# Fitting a nanobody loop to a basic, greasy patch on an Immunity protein 35 domain

The target is an Immunity protein 35 domain-containing protein, and the sequence shown may be only one domain of it. The binder is a nanobody, a single antibody domain that reaches its target mostly through three loops, the CDRs. All the structures and binding changes described here are a computational model's predictions; none was observed in an experiment.

Target sequence: MDQDIVMRARVMLLSANRRVVRGVEGLWIYRILTRVEPEAYGSKLAYVLVEASTSPLVRDLPERRMALLDEAVAVATALSPANPFRDKVLARALAAKRRELEGPPSAS

Starting nanobody sequence: QVQLVESGGGLVQPGGSLRLSCAASGFTISDYDLYWVRQAPGKGPEWLSHMRKSTGTTKYTDSVKGRFTISRDNAKNTLYLQMNSLKPDDTAVYYCVADDGGDDPSDYWGQGTQVTVSS

Co-folded model of the target and the binder:
Amino acid sequence: MDQDIVMRARVMLLSANRRVVRGVEGLWIYRILTRVEPEAYGSKLAYVLVEASTSPLVRDLPERRMALLDEAVAVATALSPANPFRDKVLARALAAKRRELEGPPSAS
Amino acid sequence: QVQLVESGGGLVQPGGSLRLSCAASGFTISDYDLYWVRQAPGKGPEWLSHMRKSTGTTKYTDSVKGRFTISRDNAKNTLYLQMNSLKPDDTAVYYCVADDGGDDPSDYWGQGTQVTVSS
């Protein structure tokens, strides 16, 4: 991982001054930081990925919604079983993936 | 503005001691579940110790039990990890973690402090 890009992500996180940075900015920050410190940032990355799957930006893009949810499940699954935050973010990601696979109820 | 800042890391010889500090701002530390976690190069993360918010009850993983002590000073809003009988295997970046008990994600992390145990 490029040290300059990691430093930029850390600076962006501090400058945002929020508990969780959301949206495209959060995805960029947490994908970078999770590569170098997965235990510290993976729960936030998983959370922001699930939130991103409900964004208007992907409303008409089911393959992109599923890709975000698959990434969220993978990130949450990679957290240590001892991590007290793992099961909650994993369950949230799995529930969202389940809803996506079911789709809207049929009117038939 | 919630922040956790770890300090007190450094280089120490085997058998030595260090006390890590985790200064909290933006929240009252006694209202949160608190943890110490370490990450060593090439190893998986290790959740070392937990202090429960309501009771102050402490738990430790087996590898540090008897050598490490988690404590807090509510007046200073600071969490501590006293590390005695340090071994080379304790070399890692140490993080403090606070859980606000809210909606996901509820965890707050410091940026870590390096501990190096080497002769």

Residues are numbered sequentially along each chain as shown, not by an antibody numbering scheme.

The site poses a mixed chemical problem. The target offers positive charge at Arg19, Lys44 and Lys88, a greasy surface at Pro84, Phe85 and Tyr47, and one acidic residue, Glu39, to the side. A binder has to answer the charges without giving up contact with the greasy parts. In the starting model, the nanobody's framework residues Pro45, Trp47 and Trp109 covered the Glu39 side, with Trp47 also reaching Pro84 and Phe85. Tyr35 in CDR1 sat against Pro84. The long CDR3, rich in aspartate, lay across the basic residues. Each trial below changed the parent sequence, meaning the best design so far.

## Trial 1: Asp107→Gly

Asp107→Gly was predicted to be unfavorable for binding, by a large margin. Asp107, near the end of CDR3, had formed a salt bridge with the target's Lys44, hydrogen bonds to Ser43 and, through its backbone, to Lys44, and a packing contact with Phe85. With glycine there, the model gave no dependable placement of the binder. The likely reason is that glycine has no side chain, and so no charge to offer the lysine. The parent sequence stayed as it was.

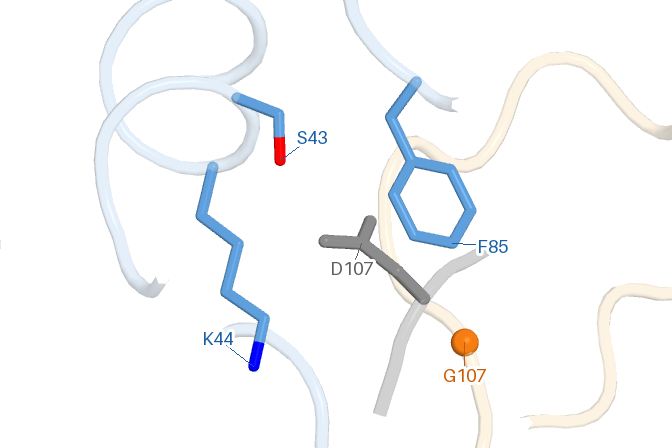
Close-up of Asp107→Gly with the old side chain in gray, the new one in orange and target residues Ser43, Lys44 and Phe85 in blue. In every panel, a dashed line is a polar contact in that particular model; the text counts only contacts that most of the models share.

## Trial 2: Asp104→Tyr

The predicted binding change for Asp104→Tyr was a large decrease. Asp104, in the middle of CDR3, had rested against the target's Tyr47. Tyrosine might look like a good partner for another aromatic ring, but the modelled complex lost its well-defined pose. Tyrosine is much larger than aspartate and carries no negative charge, and either difference could explain the result on this basic surface. The mutation was not kept.

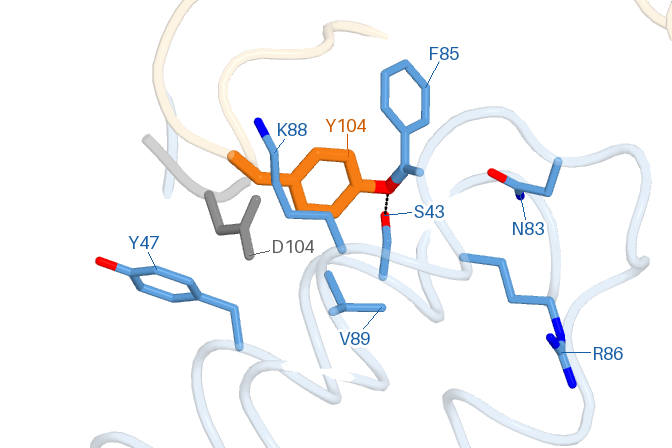
Close-up of Asp104→Tyr with target residues Ser43, Tyr47, Asn83, Phe85, Arg86, Lys88 and Val89.

## Trial 3: Asp104→Asn

For Asp104→Asn, predicted binding to the target moved downward, clearly but less severely than in the trials above. Asparagine is nearly the same size as aspartate, and it kept the contact with the target's Tyr47. What it lacks is the negative charge, which probably matters with so many arginines and lysines nearby. Asp104 therefore remained in the parent sequence.

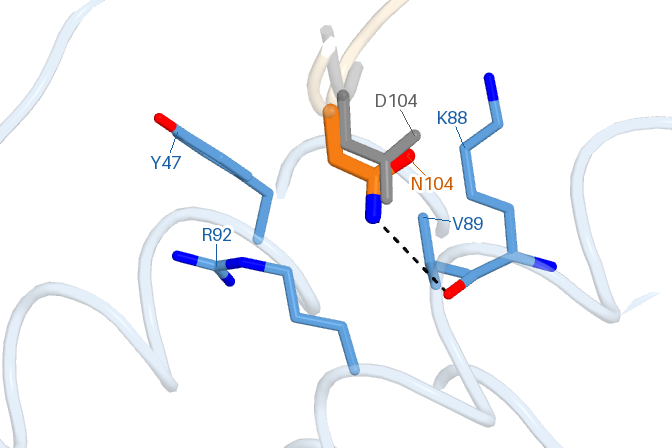
Close-up of Asp104→Asn with target residues Tyr47, Lys88, Val89 and Arg92.

## Trial 4: Pro105→Gln

Pro105→Gln was predicted to be strongly unfavorable for binding. Pro105, next to Asp104 in CDR3, had packed against the target's Lys44 and Tyr47. Glutamine left the model without a trustworthy pose. It is more flexible and more polar than proline, so it may hold the loop less firmly and suit the tyrosine less well. Proline was retained.

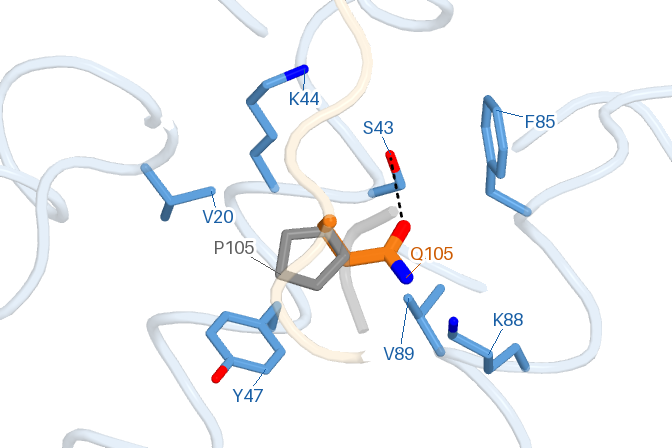
Close-up of Pro105→Gln with target residues Val20, Ser43, Lys44, Tyr47, Phe85, Lys88 and Val89.

## Trial 5: Tyr35→His + Val97→Gly + Asp100→Thr

The predicted binding change for Tyr35→His + Val97→Gly + Asp100→Thr was a large decrease. In the parent sequence, Tyr35 packed on the target's Pro84, Val97 at the start of CDR3 packed on Phe85, and Asp100 only grazed Arg19. The triple variant had no reliable modelled pose. Together the mutations removed greasy surface and a negative charge, which plausibly hurt, but the trial cannot say which one did the damage. None was carried forward.

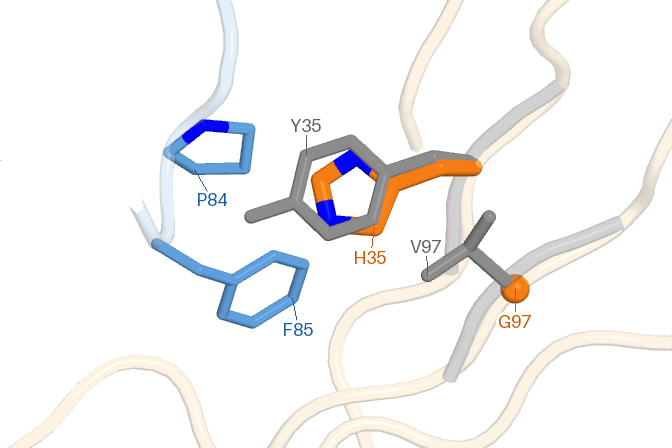
Close-up of Tyr35→His and Val97→Gly, laid onto the parent sequence's pose, with target residues Pro84 and Phe85.

## Trial 6: Ser106→Gly

For Ser106→Gly, predicted binding to the target moved upward. Ser106, in CDR3, had made only slight contact with the target's Arg19. Glycine touched Arg19, Val20 and Lys44, all lightly. Next door, the backbone of Pro105 gained a hydrogen bond to Lys44, while the backbone of Gly102 lost one to Lys88. A plausible reading is that the smaller, more flexible glycine let this stretch of loop settle better. Gly106 joined the parent sequence.

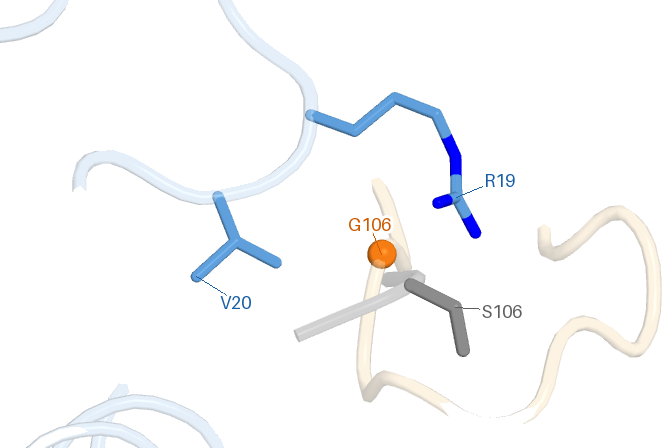
Close-up of Ser106→Gly, with the old binder laid onto the new pose, and target residues Arg19 and Val20.

## Trial 7: Gly102→Arg

Gly102→Arg was predicted to be favorable for binding. Gly102 had lain lightly beside the target's Arg19 and Lys88. The new arginine packed along Arg19 even though the two carry the same charge, and the backbone of the binder's Asp104 gained a hydrogen bond to Arg19. Charge alone would argue against this mutation. The benefit may come from the added contact and the better-placed neighbor, though the contacts do not settle the matter. Arg102 was carried forward.

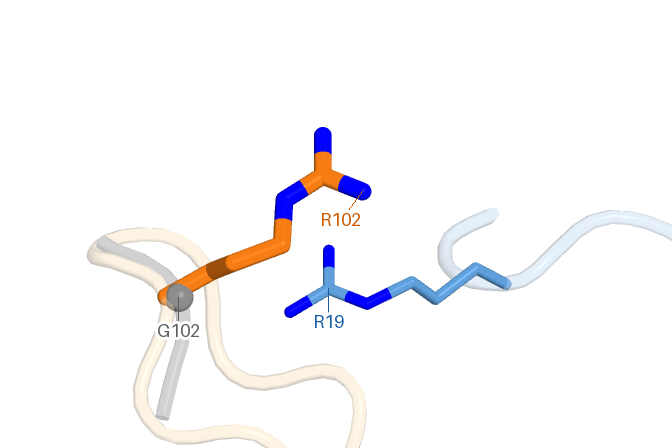
Close-up of Gly102→Arg with target residue Arg19.

## Trial 8: Asp107→Asn

The predicted binding change for Asp107→Asn was a large decrease. In the updated parent sequence, Asp107 still formed its salt bridge with the target's Lys44, a backbone hydrogen bond to the same residue, and a packing contact with Phe85. Asparagine matches aspartate closely in size but is neutral, and the model could not place the complex with confidence. That points to the negative charge, not just the presence of a side chain, as the important feature. Asp107 stayed.

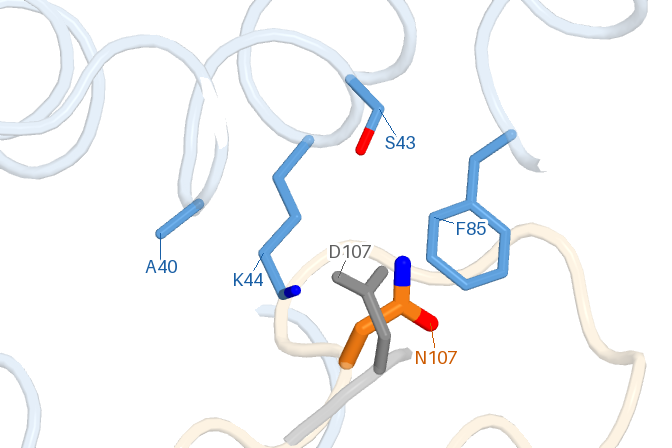
Close-up of Asp107→Asn, laid onto the parent sequence's pose, with target residues Ala40, Ser43, Lys44 and Phe85.

## Trial 9: Val97→Tyr + Asp103→Leu + Asp104→Glu

For Val97→Tyr + Asp103→Leu + Asp104→Glu, predicted binding to the target moved sharply downward. Tyr97 still packed on the target's Phe85, as Val97 had. Leu103 could not form the salt bridge that Asp103 had made with Lys88, although the binder's Asp99 picked one up. Glu104 kept a salt bridge with Arg22 but lost the one with Arg19, along with the packing on Val20. The whole pose shifted, and Trp47 lost its hydrogen bond to Glu39. Replacing an acidic residue with a greasy one and lengthening another may both have contributed, but their effects cannot be separated. The parent sequence was unchanged.

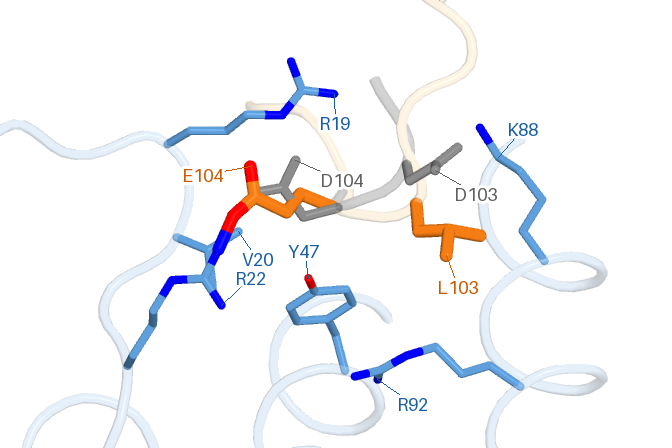
Close-up of Asp104→Glu and Asp103→Leu with target residues Arg19, Val20, Arg22, Tyr47, Lys88 and Arg92.

## Trial 10: Tyr35→Ser + Asp100→Glu + Arg102→Thr

Tyr35→Ser + Asp100→Glu + Arg102→Thr was predicted to be highly unfavorable for binding. Before the change, Tyr35 packed on the target's Pro84, Asp100 formed a salt bridge with Arg19, and Arg102 lay against Arg19. Afterwards the binder had no settled position in the model. Serine offers far less surface to a proline than tyrosine does, which is one likely contributor. Glutamate at least preserved the negative charge, so the blame cannot be assigned. All three mutations were dropped.

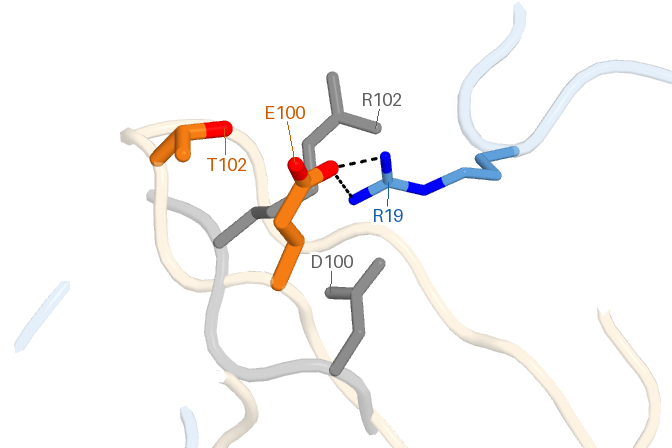
Close-up of Arg102→Thr and Asp100→Glu with target residue Arg19.

## Trial 11: Ser30→Ile + Tyr35→Trp + Tyr108→Val

The predicted binding change for Ser30→Ile + Tyr35→Trp + Tyr108→Val was an increase. Trp35 packed on both Pro84 and Phe85 of the target, where Tyr35 had reached only Pro84. Residue 30 in CDR1 had no steady contact before or after. Tyr108, at the end of CDR3, had only brushed Arg19, and Val108 made no lasting contact. Val97 lost its packing on Phe85. Tryptophan's larger aromatic surface offers the clearest explanation, but the trial does not isolate it. All three mutations entered the parent sequence.

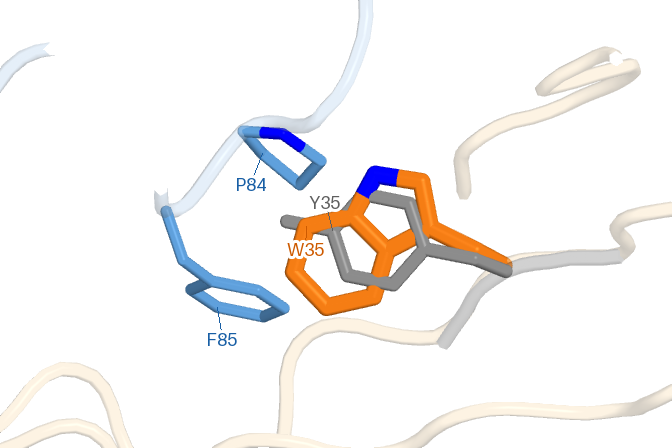
Close-up of Tyr35→Trp with target residues Pro84 and Phe85.

## Trial 12: Val97→Gly + Asp104→Met + Asp107→His

For Val97→Gly + Asp104→Met + Asp107→His, predicted binding to the target moved steeply downward. By this point Asp104 formed salt bridges with the target's Arg19 and Arg22 and packed on Val20 and Tyr47, while Asp107 still paired with Lys44. Val97 made only a light contact with Phe85. The variant's pose could not be trusted. Losing two acidic side chains opposite basic residues probably explains much of this, though the shares are unknown. The parent sequence stood.

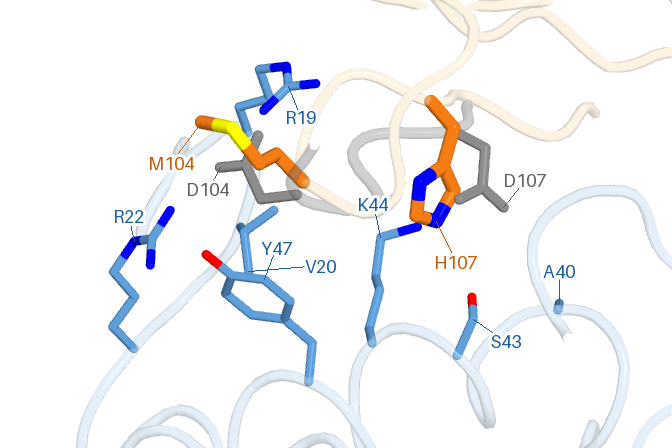
Close-up of Asp104→Met and Asp107→His, laid onto the parent sequence's pose, with target residues Arg19, Val20, Arg22, Ala40, Ser43, Lys44 and Tyr47.

## Trial 13: Gly106→Arg

Gly106→Arg was predicted to be very unfavorable for binding. Gly106 sat close to the target's Arg19, Val20 and Lys44 without firm contact. With arginine there, the model found no convincing pose. A long, positively charged side chain beside an arginine and a lysine probably brings both crowding and repulsion. Glycine was kept.

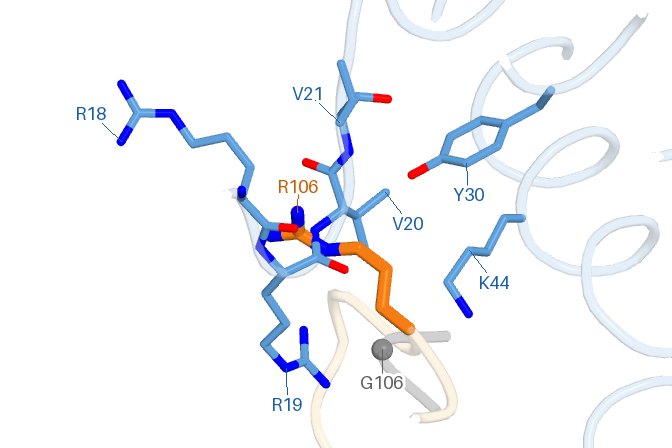
Close-up of Gly106→Arg, laid onto the parent sequence's pose, with target residues Arg18, Arg19, Val20, Val21, Tyr30 and Lys44.

## Trial 14: Arg102→Gly

The predicted binding change for Arg102→Gly was a clear decrease. Gly102 no longer packed on the target's Arg19 and only skimmed Lys88. The binder's Val2 and Tyr32 moved in to contact Arg19, but Asp104 lost both its salt bridge and its backbone hydrogen bond to that residue, as well as its packing on Val20. Arg102 may therefore help indirectly, by favoring a loop arrangement in which Asp104 is well placed. It remained in the parent sequence.

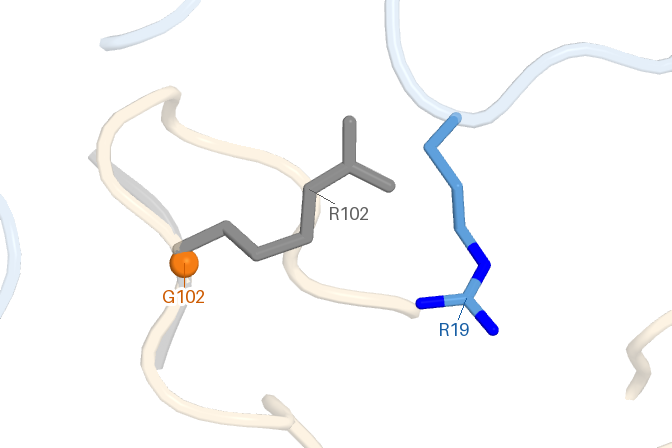
Close-up of Arg102→Gly with target residue Arg19.

## Trial 15: Asp103→Gln + Pro105→Ile + Gly106→Gln

For Asp103→Gln + Pro105→Ile + Gly106→Gln, predicted binding to the target moved far downward. Asp103 had formed a salt bridge with the target's Lys88. Pro105 had packed on Ser43, Lys44 and Tyr47 and made a backbone hydrogen bond to Lys44, with Gly106 close beside it. The variant had no dependable pose. Neutral glutamine cannot replace the salt bridge, and the other two changes alter the loop's shape and flexibility, so several causes are possible. Nothing was carried forward.

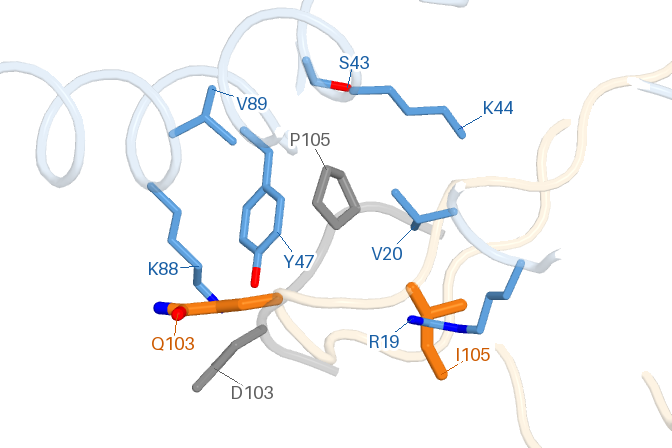
Close-up of Pro105→Ile and Asp103→Gln, laid onto the parent sequence's pose, with target residues Arg19, Val20, Ser43, Lys44, Tyr47, Lys88 and Val89.

## Trial 16: Asp100→Gln

Asp100→Gln was predicted to be unfavorable for binding, and the effect was large. Asp100 had formed a salt bridge with the target's Arg19. Glutamine is polar but uncharged, so it cannot form one, and the modelled pose became unreliable. Here the mutation stood alone, which ties the loss to this position. Aspartate stayed.

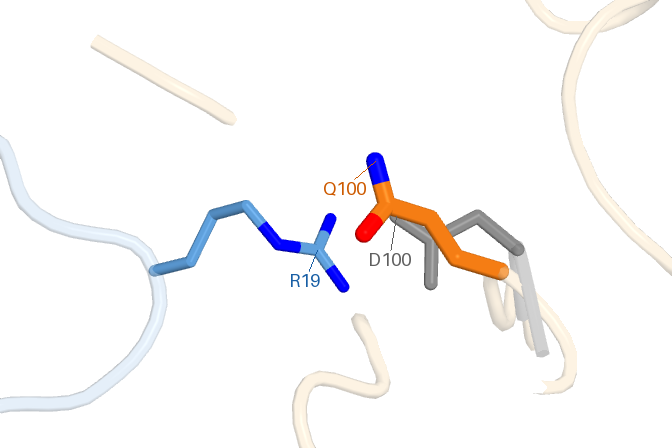
Close-up of Asp100→Gln with target residue Arg19.

## Trial 17: Trp35→Tyr + Arg102→Gly + Gly106→Ser

The predicted binding change for Trp35→Tyr + Arg102→Gly + Gly106→Ser was a large decrease. Tyr35 kept its contact with the target's Pro84 but lost the one with Phe85. Ser106 packed on Arg19, Gly102 made a backbone hydrogen bond to Lys88, and Tyr32 and Val97 gained contacts of their own. Against that, Asp104 again lost its links to Arg19 and its packing on Val20. The new contacts evidently did not compensate in the model, perhaps because a charged pairing was lost. The parent sequence was retained.

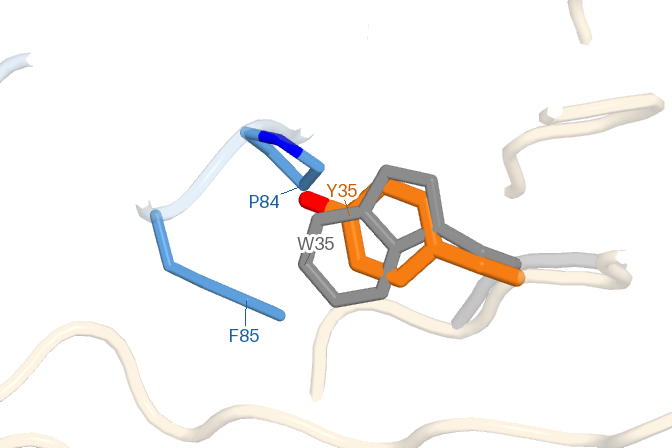
Close-up of Trp35→Tyr with target residues Pro84 and Phe85.

## Trial 18: Arg102→Asp

For Arg102→Asp, predicted binding to the target moved downward, by a clear but not extreme amount. An acidic residue near the target's Arg19 sounds attractive, yet Asp102 only skimmed Lys88. Asp104 once more lost its salt bridge and backbone hydrogen bond to Arg19 and its packing on Val20, while Val2, Tyr32 and Val97 gained contacts. One possible reason is that another negative charge in an already acidic loop disturbs its arrangement. Arg102 stayed.

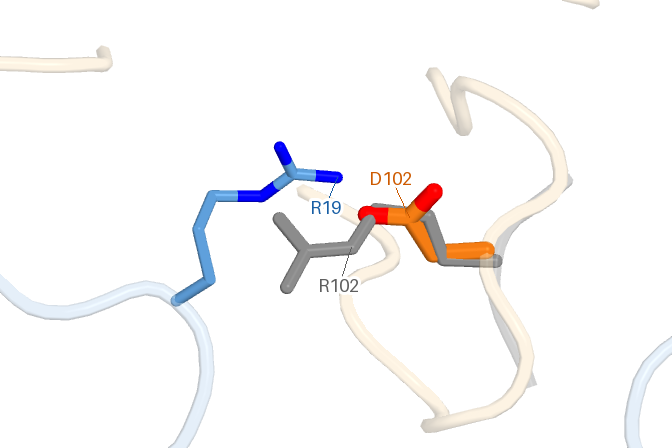
Close-up of Arg102→Asp with target residue Arg19.

## The final design

The best design was the parent sequence left by trial 11. It carries Ser30→Ile, Tyr35→Trp, Gly102→Arg, Ser106→Gly and Tyr108→Val, and its predicted binding is far better than that of the starting nanobody.

Final nanobody sequence: QVQLVESGGGLVQPGGSLRLSCAASGFTIIDYDLWWVRQAPGKGPEWLSHMRKSTGTTKYTDSVKGRFTISRDNAKNTLYLQMNSLKPDDTAVYYCVADDGRDDPGDVWGQGTQVTVSS

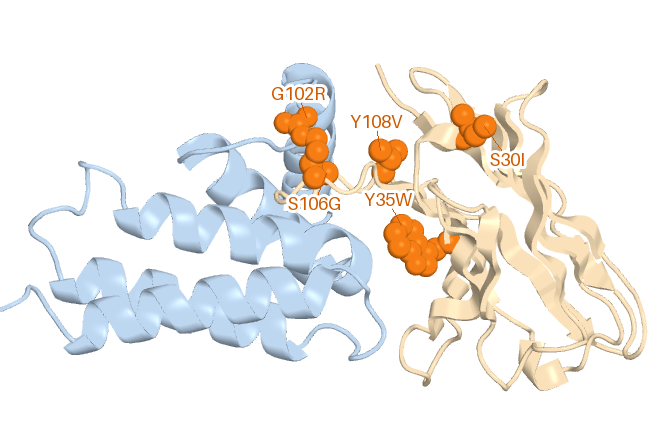
The whole final complex, with the target in pale blue, the binder in pale orange and the side chains that differ from the start as orange spheres.

## What this target wants from a binder

The predictions favor a CDR3 whose aspartates each face a basic residue of the target. Asp107 pairs with Lys44, and glycine or asparagine there was costly on its own. Asp100 pairs with Arg19, and glutamine alone was enough to undo the pose. Asp104 meets Arg19 and Arg22; asparagine was worse and tyrosine much worse, while glutamate and methionine failed only in company. Asp103 pairs with Lys88, but its replacements were never tested alone, so its importance is less certain.

Between these charges, the loop's shape seems to matter. The predictions favor proline at 105, where glutamine alone failed, and glycine at 106, where serine was weaker at the outset and arginine far worse. At 102 they favor arginine over glycine or aspartate, despite its like-charged neighbor Arg19. The explanation there is tentative, but both replacements coincided with Asp104 losing its hold on Arg19.

On the greasy side, the predictions favor a broad aromatic residue at 35 against Pro84 and Phe85. Tryptophan appeared in the best design, although it arrived with two other mutations and was never isolated. Val97 is harder to judge, since it changed only in combinations. Framework residues Pro45, Trp47 and Trp109 cover Glu39 and its surroundings; they were never varied, so keeping them is the cautious choice.

What to avoid, on these predictions, is neutralizing the aspartates that face lysine or arginine, placing bulk at 106, or assuming that any extra negative charge will help. Position matters as much as charge.